A tryptophan on a strand of the target, a DUF4926 domain-containing protein from Cyanophyceae, lies against both helices of a 94-residue minibinder. Every structure here is predicted, and every verdict on binding is calculated from those models rather than measured.

Target sequence: MIEPSLNDLVELLVNLPEYNLAIGNKGRIIDSLDESHFEIEFIEGVEEATDSCVLSTEQFIVVWQAETEEWLSTTDKLMAIVNNLPEEKREEILNFAQFLLQKI

Starting binder: MELTPEQRAKRLFRKLKNHAEFYASIPKMMEKLFEEADEIIEEIKKAGGRERAELIAKLRQVRDNLEMLVELAELSKRKMKELVEEIEEVIKEL

Predicted starting complex, target first:
Amino acid sequence: MIEPSLNDLVELLVNLPEYNLAIGNKGRIIDSLDESHFEIEFIEGVEEATDSCVLSTEQFIVVWQAETEEWLSTTDKLMAIVNNLPEEKREEILNFAQFLLQKI
Amino acid sequence: MELTPEQRAKRLFRKLKNHAEFYASIPKMMEKLFEEADEIIEEIKKAGGRERAELIAKLRQVRDNLEMLVELAELSKRKMKELVEEIEEVIKEL
Repeated sequence: MIEPSLNDLVELLVNLPEYNLAIGNKGRIIDSLDESHFEIEFIEGVEEATDSCVLSTEQFIVVWQAETEEWLSTTDKLMAIVNNLPEEKREEILNFAQFLLQKI
Repeated sequence: MELTPEQRAKRLFRKLKNHAEFYASIPKMMEKLFEEADEIIEEIKKAGGRERAELIAKLRQVRDNLEMLVELAELSKRKMKELVEEIEEVIKEL
């Protein structure tokens, strides 16, 4: 089980309009508040929003781990996103993936 | 609930140190990406068709990761300047 930690680089999985942030926006974990809540400083929020946001682990994915110095692979990123989707959306992704397989 | 000036100063120096250490680590993070890019480019020279397209996509991901690091470096530099100013203000309250 991979837990987020200080200095991990992350991408947002939810829209946060109150902070002018959207899915895919990128940031860095600057503090760990507890096992499931982290303070994240976002690139896109620097000039128009507050300095940072406190987010739960379900709201972002780690794309670079400071401990291992490894970037998340496309495959692992896809799996992380799928794991945060409801079953209905996972079925839609499966259908699209099967479509892409036919186009190889 | 409310922090003393001494507590606020301690927090500001800690935040400044965190940003400085991250900023200093960026060249090492980029070094791995530059090495990966070099390897992918050499493979692209030998590839065609689907293999070439897959390699180009991998190279684009490396470029995207480098761009993220550049943007985070800019953010860290800006935050350090702000923190230095905030530290001076807290010092005046001591």

That tryptophan, Trp71, forms a largely nonpolar surface with the target's Leu9, Ile43, Val63 and Trp64, bordered by its charged Lys26, Arg28, Glu41 and Glu69. Each design alters the template, the best binder so far, which at first is the starting sequence.

What does K32E/K79F/E82K do to the template? It is predicted to bind far worse, and no reliable complex emerges. In the template, binder Lys32 pairs with target Glu69, and binder Lys79 with target Glu41 and Asp51. Losing these salt bridges and placing an acid near Glu69 may outweigh any benefit of reversing binder Glu82's charge beside Asp51.

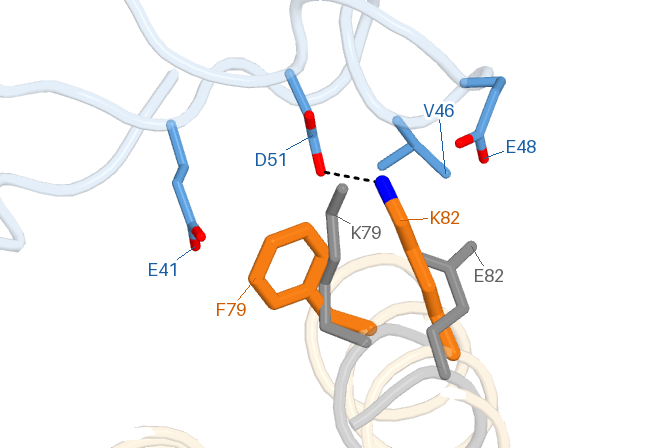
K79F/E82K near target Glu41 and Asp51, with old side chains gray, new ones orange and target residues blue. Each close-up shows one of several predicted models, with close polar atoms joined by dashes; the discussion ignores those that don't recur across predictions.

How does F22Q/M29F/E71F/K79M fare? Predicted affinity is much lower. The template's Phe22 rests on target Leu9 and Arg28, its Met29 on Trp64, and its Glu71 on Ile43. The design trades an aromatic face for an amide, adds rings elsewhere and removes two charges, but its placement is too uncertain to show which matters.

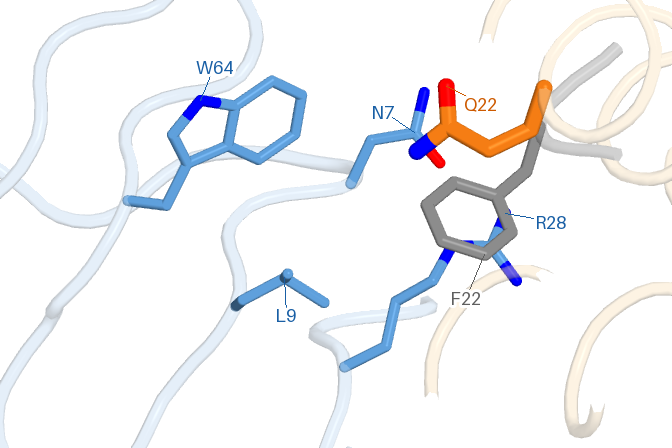
F22Q beside target Leu9, Arg28 and Trp64.

What follows from F22I/K32H/N65D/E71D? The set is computed to be strongly unfavorable, with no dependable binding geometry. The binder gives up its ring at 22 and its lysine facing target Glu69, while Asp65 brings charge to a position that lay against target Trp71. Any of these could contribute.

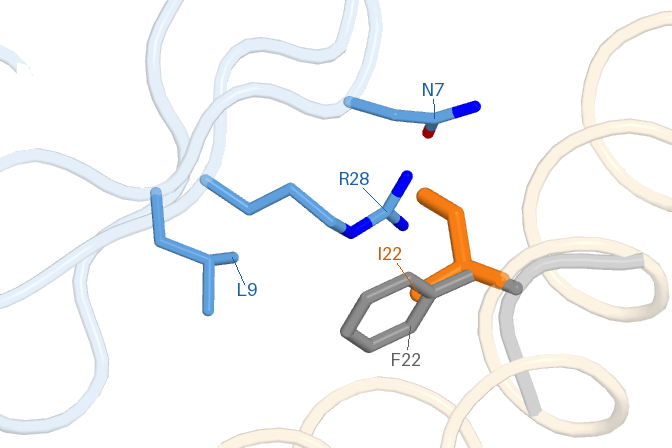
F22I, laid onto the earlier design's pose, near target Asn7, Leu9 and Arg28.

And H19R/M68V/L69Y/L72I? These changes are predicted to diminish binding sharply, leaving the docking unresolved. The template's Met68 reaches target Leu9, Lys26, Val63 and Trp71, with its Leu69 and Leu72 on the same surface. Valine may be too short there, and arginine in place of binder His19 may repel its former hydrogen-bond partner, target Arg28.

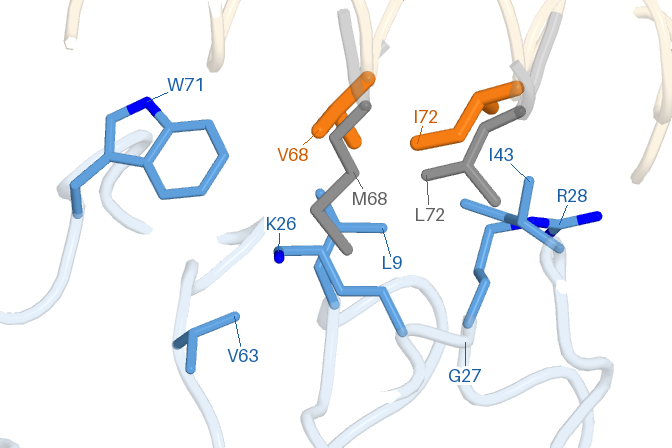
M68V/L72I among target Leu9, Ile43, Val63 and Trp71.

What is the effect of E2P/M68F/L75F/E82Q? This design is predicted to bind better and becomes the template. Binder Phe68 keeps the methionine's partners and adds target Ile43, suggesting that a ring fills this nonpolar patch more fully. Binder Phe75 lies against target Glu41 and Ile43, Gln82 removes a like charge near target Asp51, and Pro2 makes no lasting contact. The binder's Glu71 now forms a salt bridge with target Lys26. The credit cannot be divided among the changes.

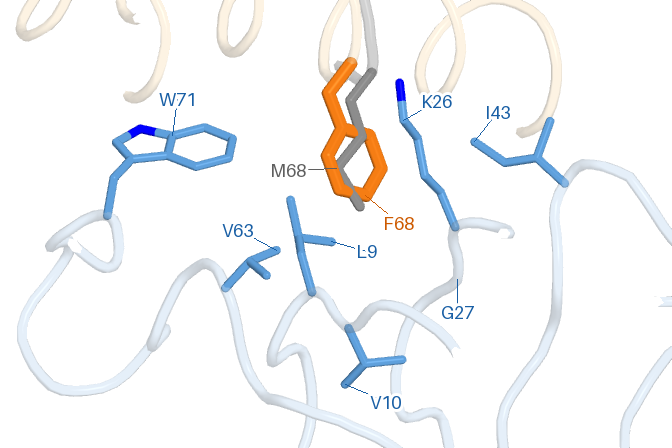
M68F amid target Leu9, Lys26, Ile43, Val63 and Trp71.

How does K32T/F68Y/E71A compare? Its predicted affinity is lower. Binder Tyr68 hydrogen-bonds to the backbone of target Val10 and Gly27 but loses Ile43. Binder Ala71 cannot pair with target Lys26, and Thr32 lets go of target Glu69. The new hydrogen bonds apparently do not repay these losses.

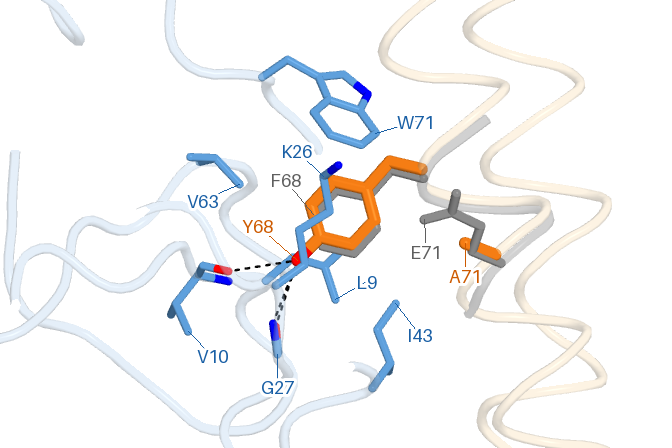
F68Y/E71A near target Val10, Lys26, Gly27 and Ile43.

What happens with H19D alone? It is predicted to be tolerated, with no clear gain, so the template stays. Binder His19 hydrogen-bonds to target Arg28 and Glu41, whereas aspartate forms a salt bridge with Arg28 only. This looks like an even exchange of polar interactions.

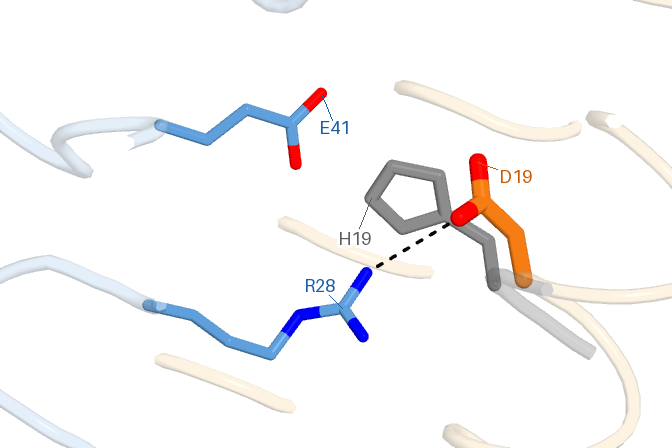
H19D beside target Arg28 and Glu41.

Where does F22Y/Q61T/N65A/F68E lead? The combination is predicted to be severely damaging and yields no trustworthy complex. Glutamate at binder position 68 would put a charge on the nonpolar patch, a plausible cause. However, the design also replaces the binder's Gln61, which hydrogen-bonds to target Thr74, its Asn65 against Trp71, and its Phe22 against Asn7 and Arg28.

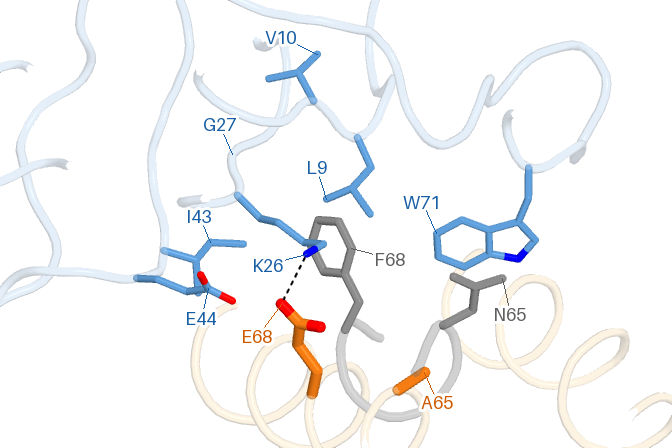
F68E/N65A near target Leu9, Ile43 and Trp71.

What does S76Y do? It is predicted to boost binding and is carried forward. Binder Ser76 has no stable contact, while tyrosine reaches target Arg28 and Glu41, lying against and hydrogen-bonding to both. A ring with a polar tip seems well suited to these long, charged side chains. The gain belongs to this single change, and it comes even though binder His19 loses Arg28 and binder Lys79 loses Glu41.

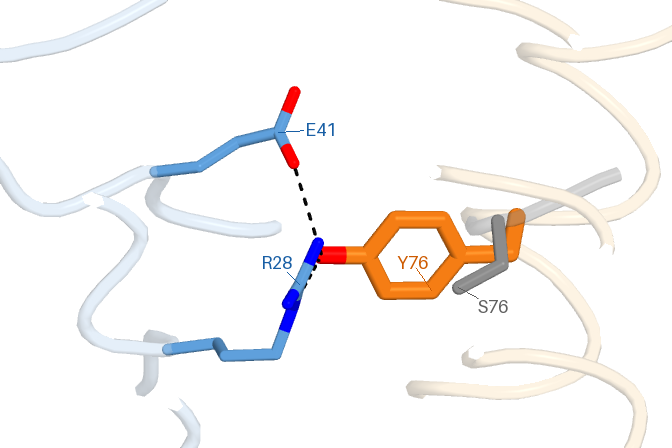
S76Y with target Arg28 and Glu41.

What comes of F13Q/H19D/R63A? The set is computed to be favorable and becomes the template. Binder Asp19 forms a salt bridge with target Arg28, despite sitting near the like charge of Glu41. Binder Lys79 regains Glu41, although the salt bridges to target Asp51 disappear. Binder positions 13 and 63 have no regular target contact before or after. Since H19D was neutral earlier, the gain may depend on binder Tyr76 or on indirect effects of the other changes.

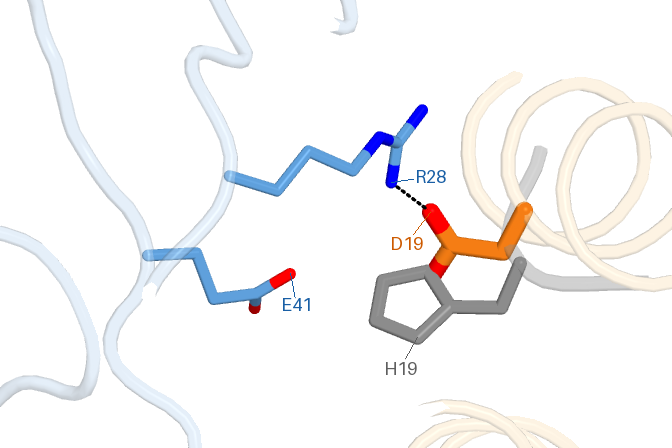
H19D next to target Arg28 and Glu41.

How about M29Y/N65D/E71H? The design is predicted to bind worse. Binder Tyr29 keeps target Trp64 and adds Glu69, and Asp65 stays against target Trp71. Binder His71, though, gives up the salt bridge to target Lys26, and the hydrogen bond from binder Gln61 to target Thr74 also goes. These polar losses may explain the decline.

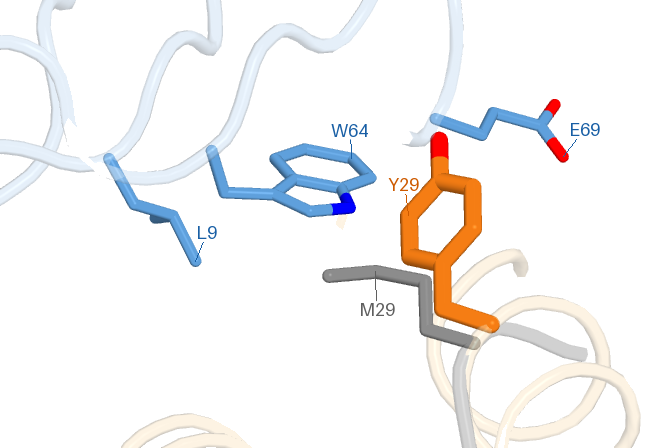
M29Y near target Trp64 and Glu69.

What results from M29R/E43Q/K79R? Predicted affinity is lower. Binder Arg29 still lies against target Trp64, Arg79 still pairs with target Glu41, and Gln43 is away from the interface. The losses are mostly elsewhere: the binder's Asp19 and Lys28 lose their salt bridges to target Arg28 and Glu69, respectively. Keeping local partners need not preserve the surrounding network.

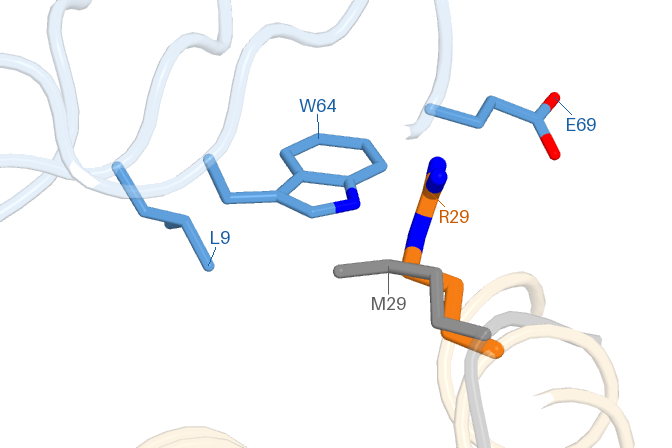
M29R near target Trp64 and Glu69.

What does F22W/F68T/E71L bring? It is computed to be unfavorable. Binder Trp22 extends onto target Leu9 and Trp64, but Thr68 retains only Trp71, abandoning Leu9, Lys26 and Ile43. Binder Leu71 also forfeits the salt bridge to Lys26. Extra coverage on the first helix seems unable to compensate for the thinner contact on the second.

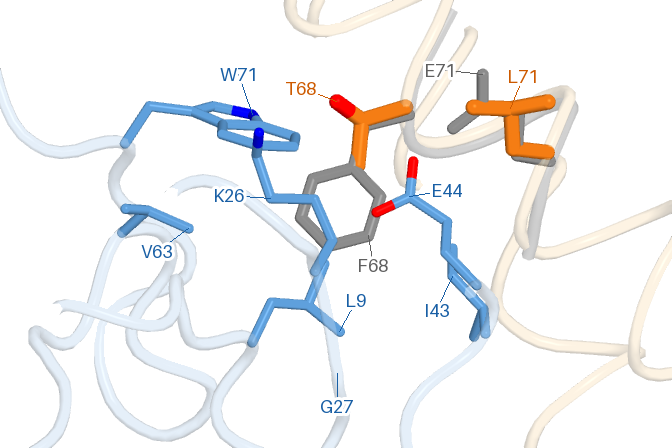
F68T/E71L near target Leu9, Lys26, Ile43 and Trp71.

How does the binder respond to M29K/R50V/Q61Y/K79Y? The changes are predicted to diminish binding. Binder Tyr61 reaches target Leu72, Ser73 and Thr74, while Tyr79 swaps the salt bridge with target Glu41 for hydrogen bonds to Glu41 and the Ala49 backbone. Binder Val50 loses only a faint contact with target Ile104. Binder Lys29 stays on target Trp64, perhaps less comfortably than methionine, and binder Lys28 loses target Glu69. The contacts offer no clear cause.

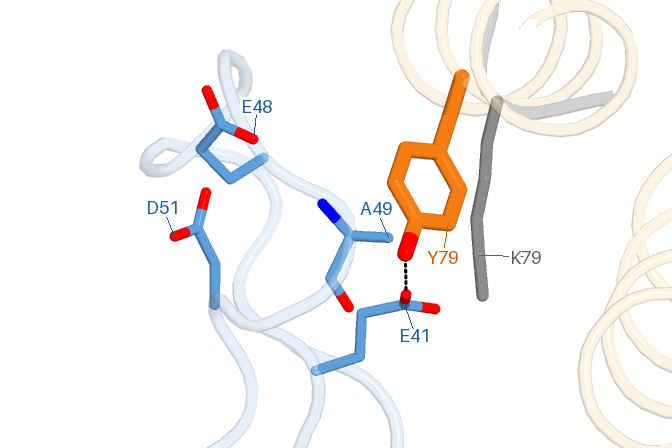
K79Y near target Glu41, Ala49 and Asp51.

What about E74A by itself? Predicted affinity is essentially unchanged, and the template is kept. Neither side chain at binder position 74 engages the target. The salt bridge from binder Lys28 to target Glu69 drops out without evident cost, suggesting that it is dispensable.

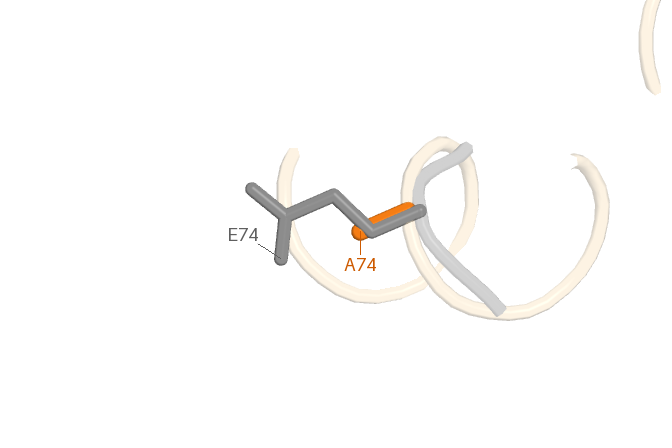
E74A, with no target residue close enough to be drawn.

How does K32A/E74A/K79V turn out? It is predicted to be tolerated, without displacing the template. Binder Ala32 loses the salt bridge to target Glu69, and Val79 leaves target Glu41 for Ala49. Binder Lys15 takes up Glu41, which may compensate. Neither replaced lysine appears essential in this template, so their loss elsewhere need not explain the poorer designs.

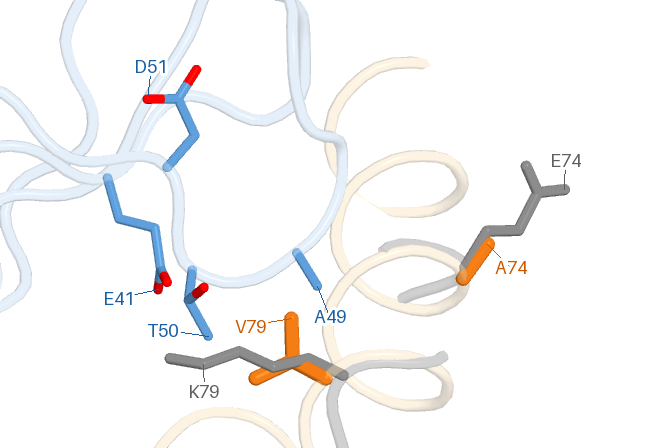
K79V/E74A near target Glu41 and Ala49.

What is the consequence of L72N? The design is predicted to bind about as well, and the template stands. Binder Leu72 sits against target Leu9 and Ile43, which asparagine only grazes. Binder Phe22 picks up Leu9, possibly offsetting the loss. Not every nonpolar contact on this patch seems to carry equal weight.

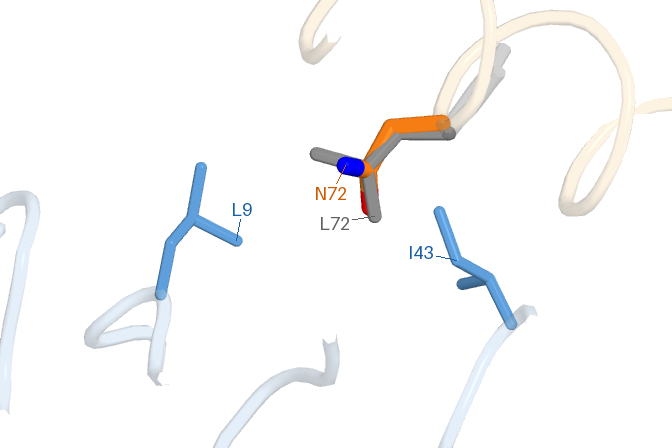
L72N beside target Leu9 and Ile43.

And what of M1G/K79V/E88D? The set is computed to be neutral and is not adopted. Binder positions 1 and 88 make no persistent target contact. Binder Val79 now rests on target Thr50, and binder Lys15 again pairs with target Glu41, suggesting that either lysine can serve that acid.

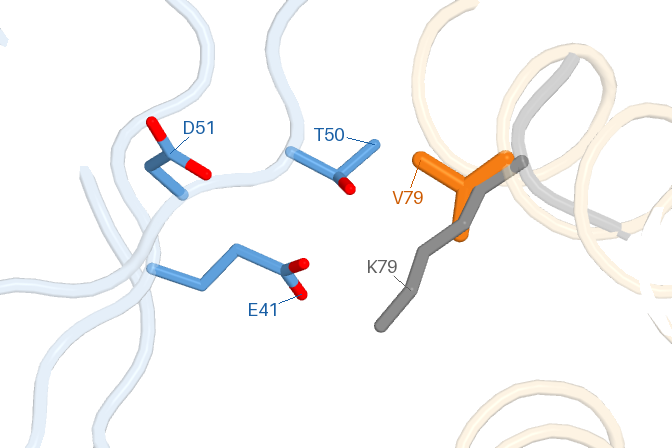
K79V near target Glu41 and Thr50.

What happens with F22W/L69Y/Y76H? Predicted affinity is far lower. Binder Trp22 adds a hydrogen bond to target Asn7, and binder Tyr69 hydrogen-bonds to target Trp64 and Trp71, but binder Leu33 loses its hold on Trp71. Binder His76 merely brushes target Arg28 and loses Glu41. Given the earlier gain from tyrosine at 76, its removal is a likely contributor, though it is not isolated here.

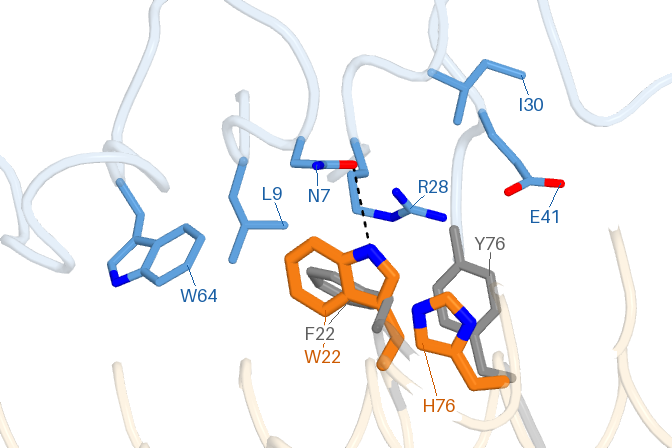
F22W/Y76H near target Asn7, Arg28, Glu41 and Trp64.

The best design overall carries E2P/F13Q/H19D/R63A/M68F/L75F/S76Y/E82Q. It is predicted to bind far better than the starting binder, with a confidently modelled interface.

Final binder: MPLTPEQRAKRLQRKLKNDAEFYASIPKMMEKLFEEADEIIEEIKKAGGRERAELIAKLRQVADNLEFLVELAEFYKRKMKQLVEEIEEVIKEL

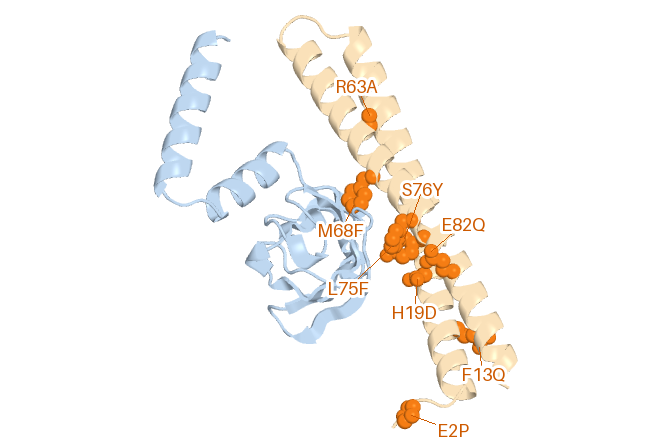
The final complex, with the target pale blue, the binder pale orange and side chains that differ from the start as orange spheres.

For this target, the predictions favor a large nonpolar side chain, preferably phenylalanine, at binder position 68, covering target Leu9, Ile43 and Trp71. They also favor tyrosine at binder position 76, the only gain traced to a single change, to engage target Arg28 and Glu41. Around these, the best model places binder Phe75 on target Ile43, Leu33 and Leu69 on Trp71, and Asp19 opposite Arg28.

The predictions also favor retaining the binder's Phe22 against target Arg28, Met29 against Trp64 and Glu71 opposite Lys26, although replacements there were tested only in combinations. Binder positions 32, 72, 74 and 79 are more forgiving. The designs to avoid, on this computed evidence, are those that put a small or charged residue at 68, give up the tyrosine at 76, or buy new hydrogen bonds at the expense of established packing.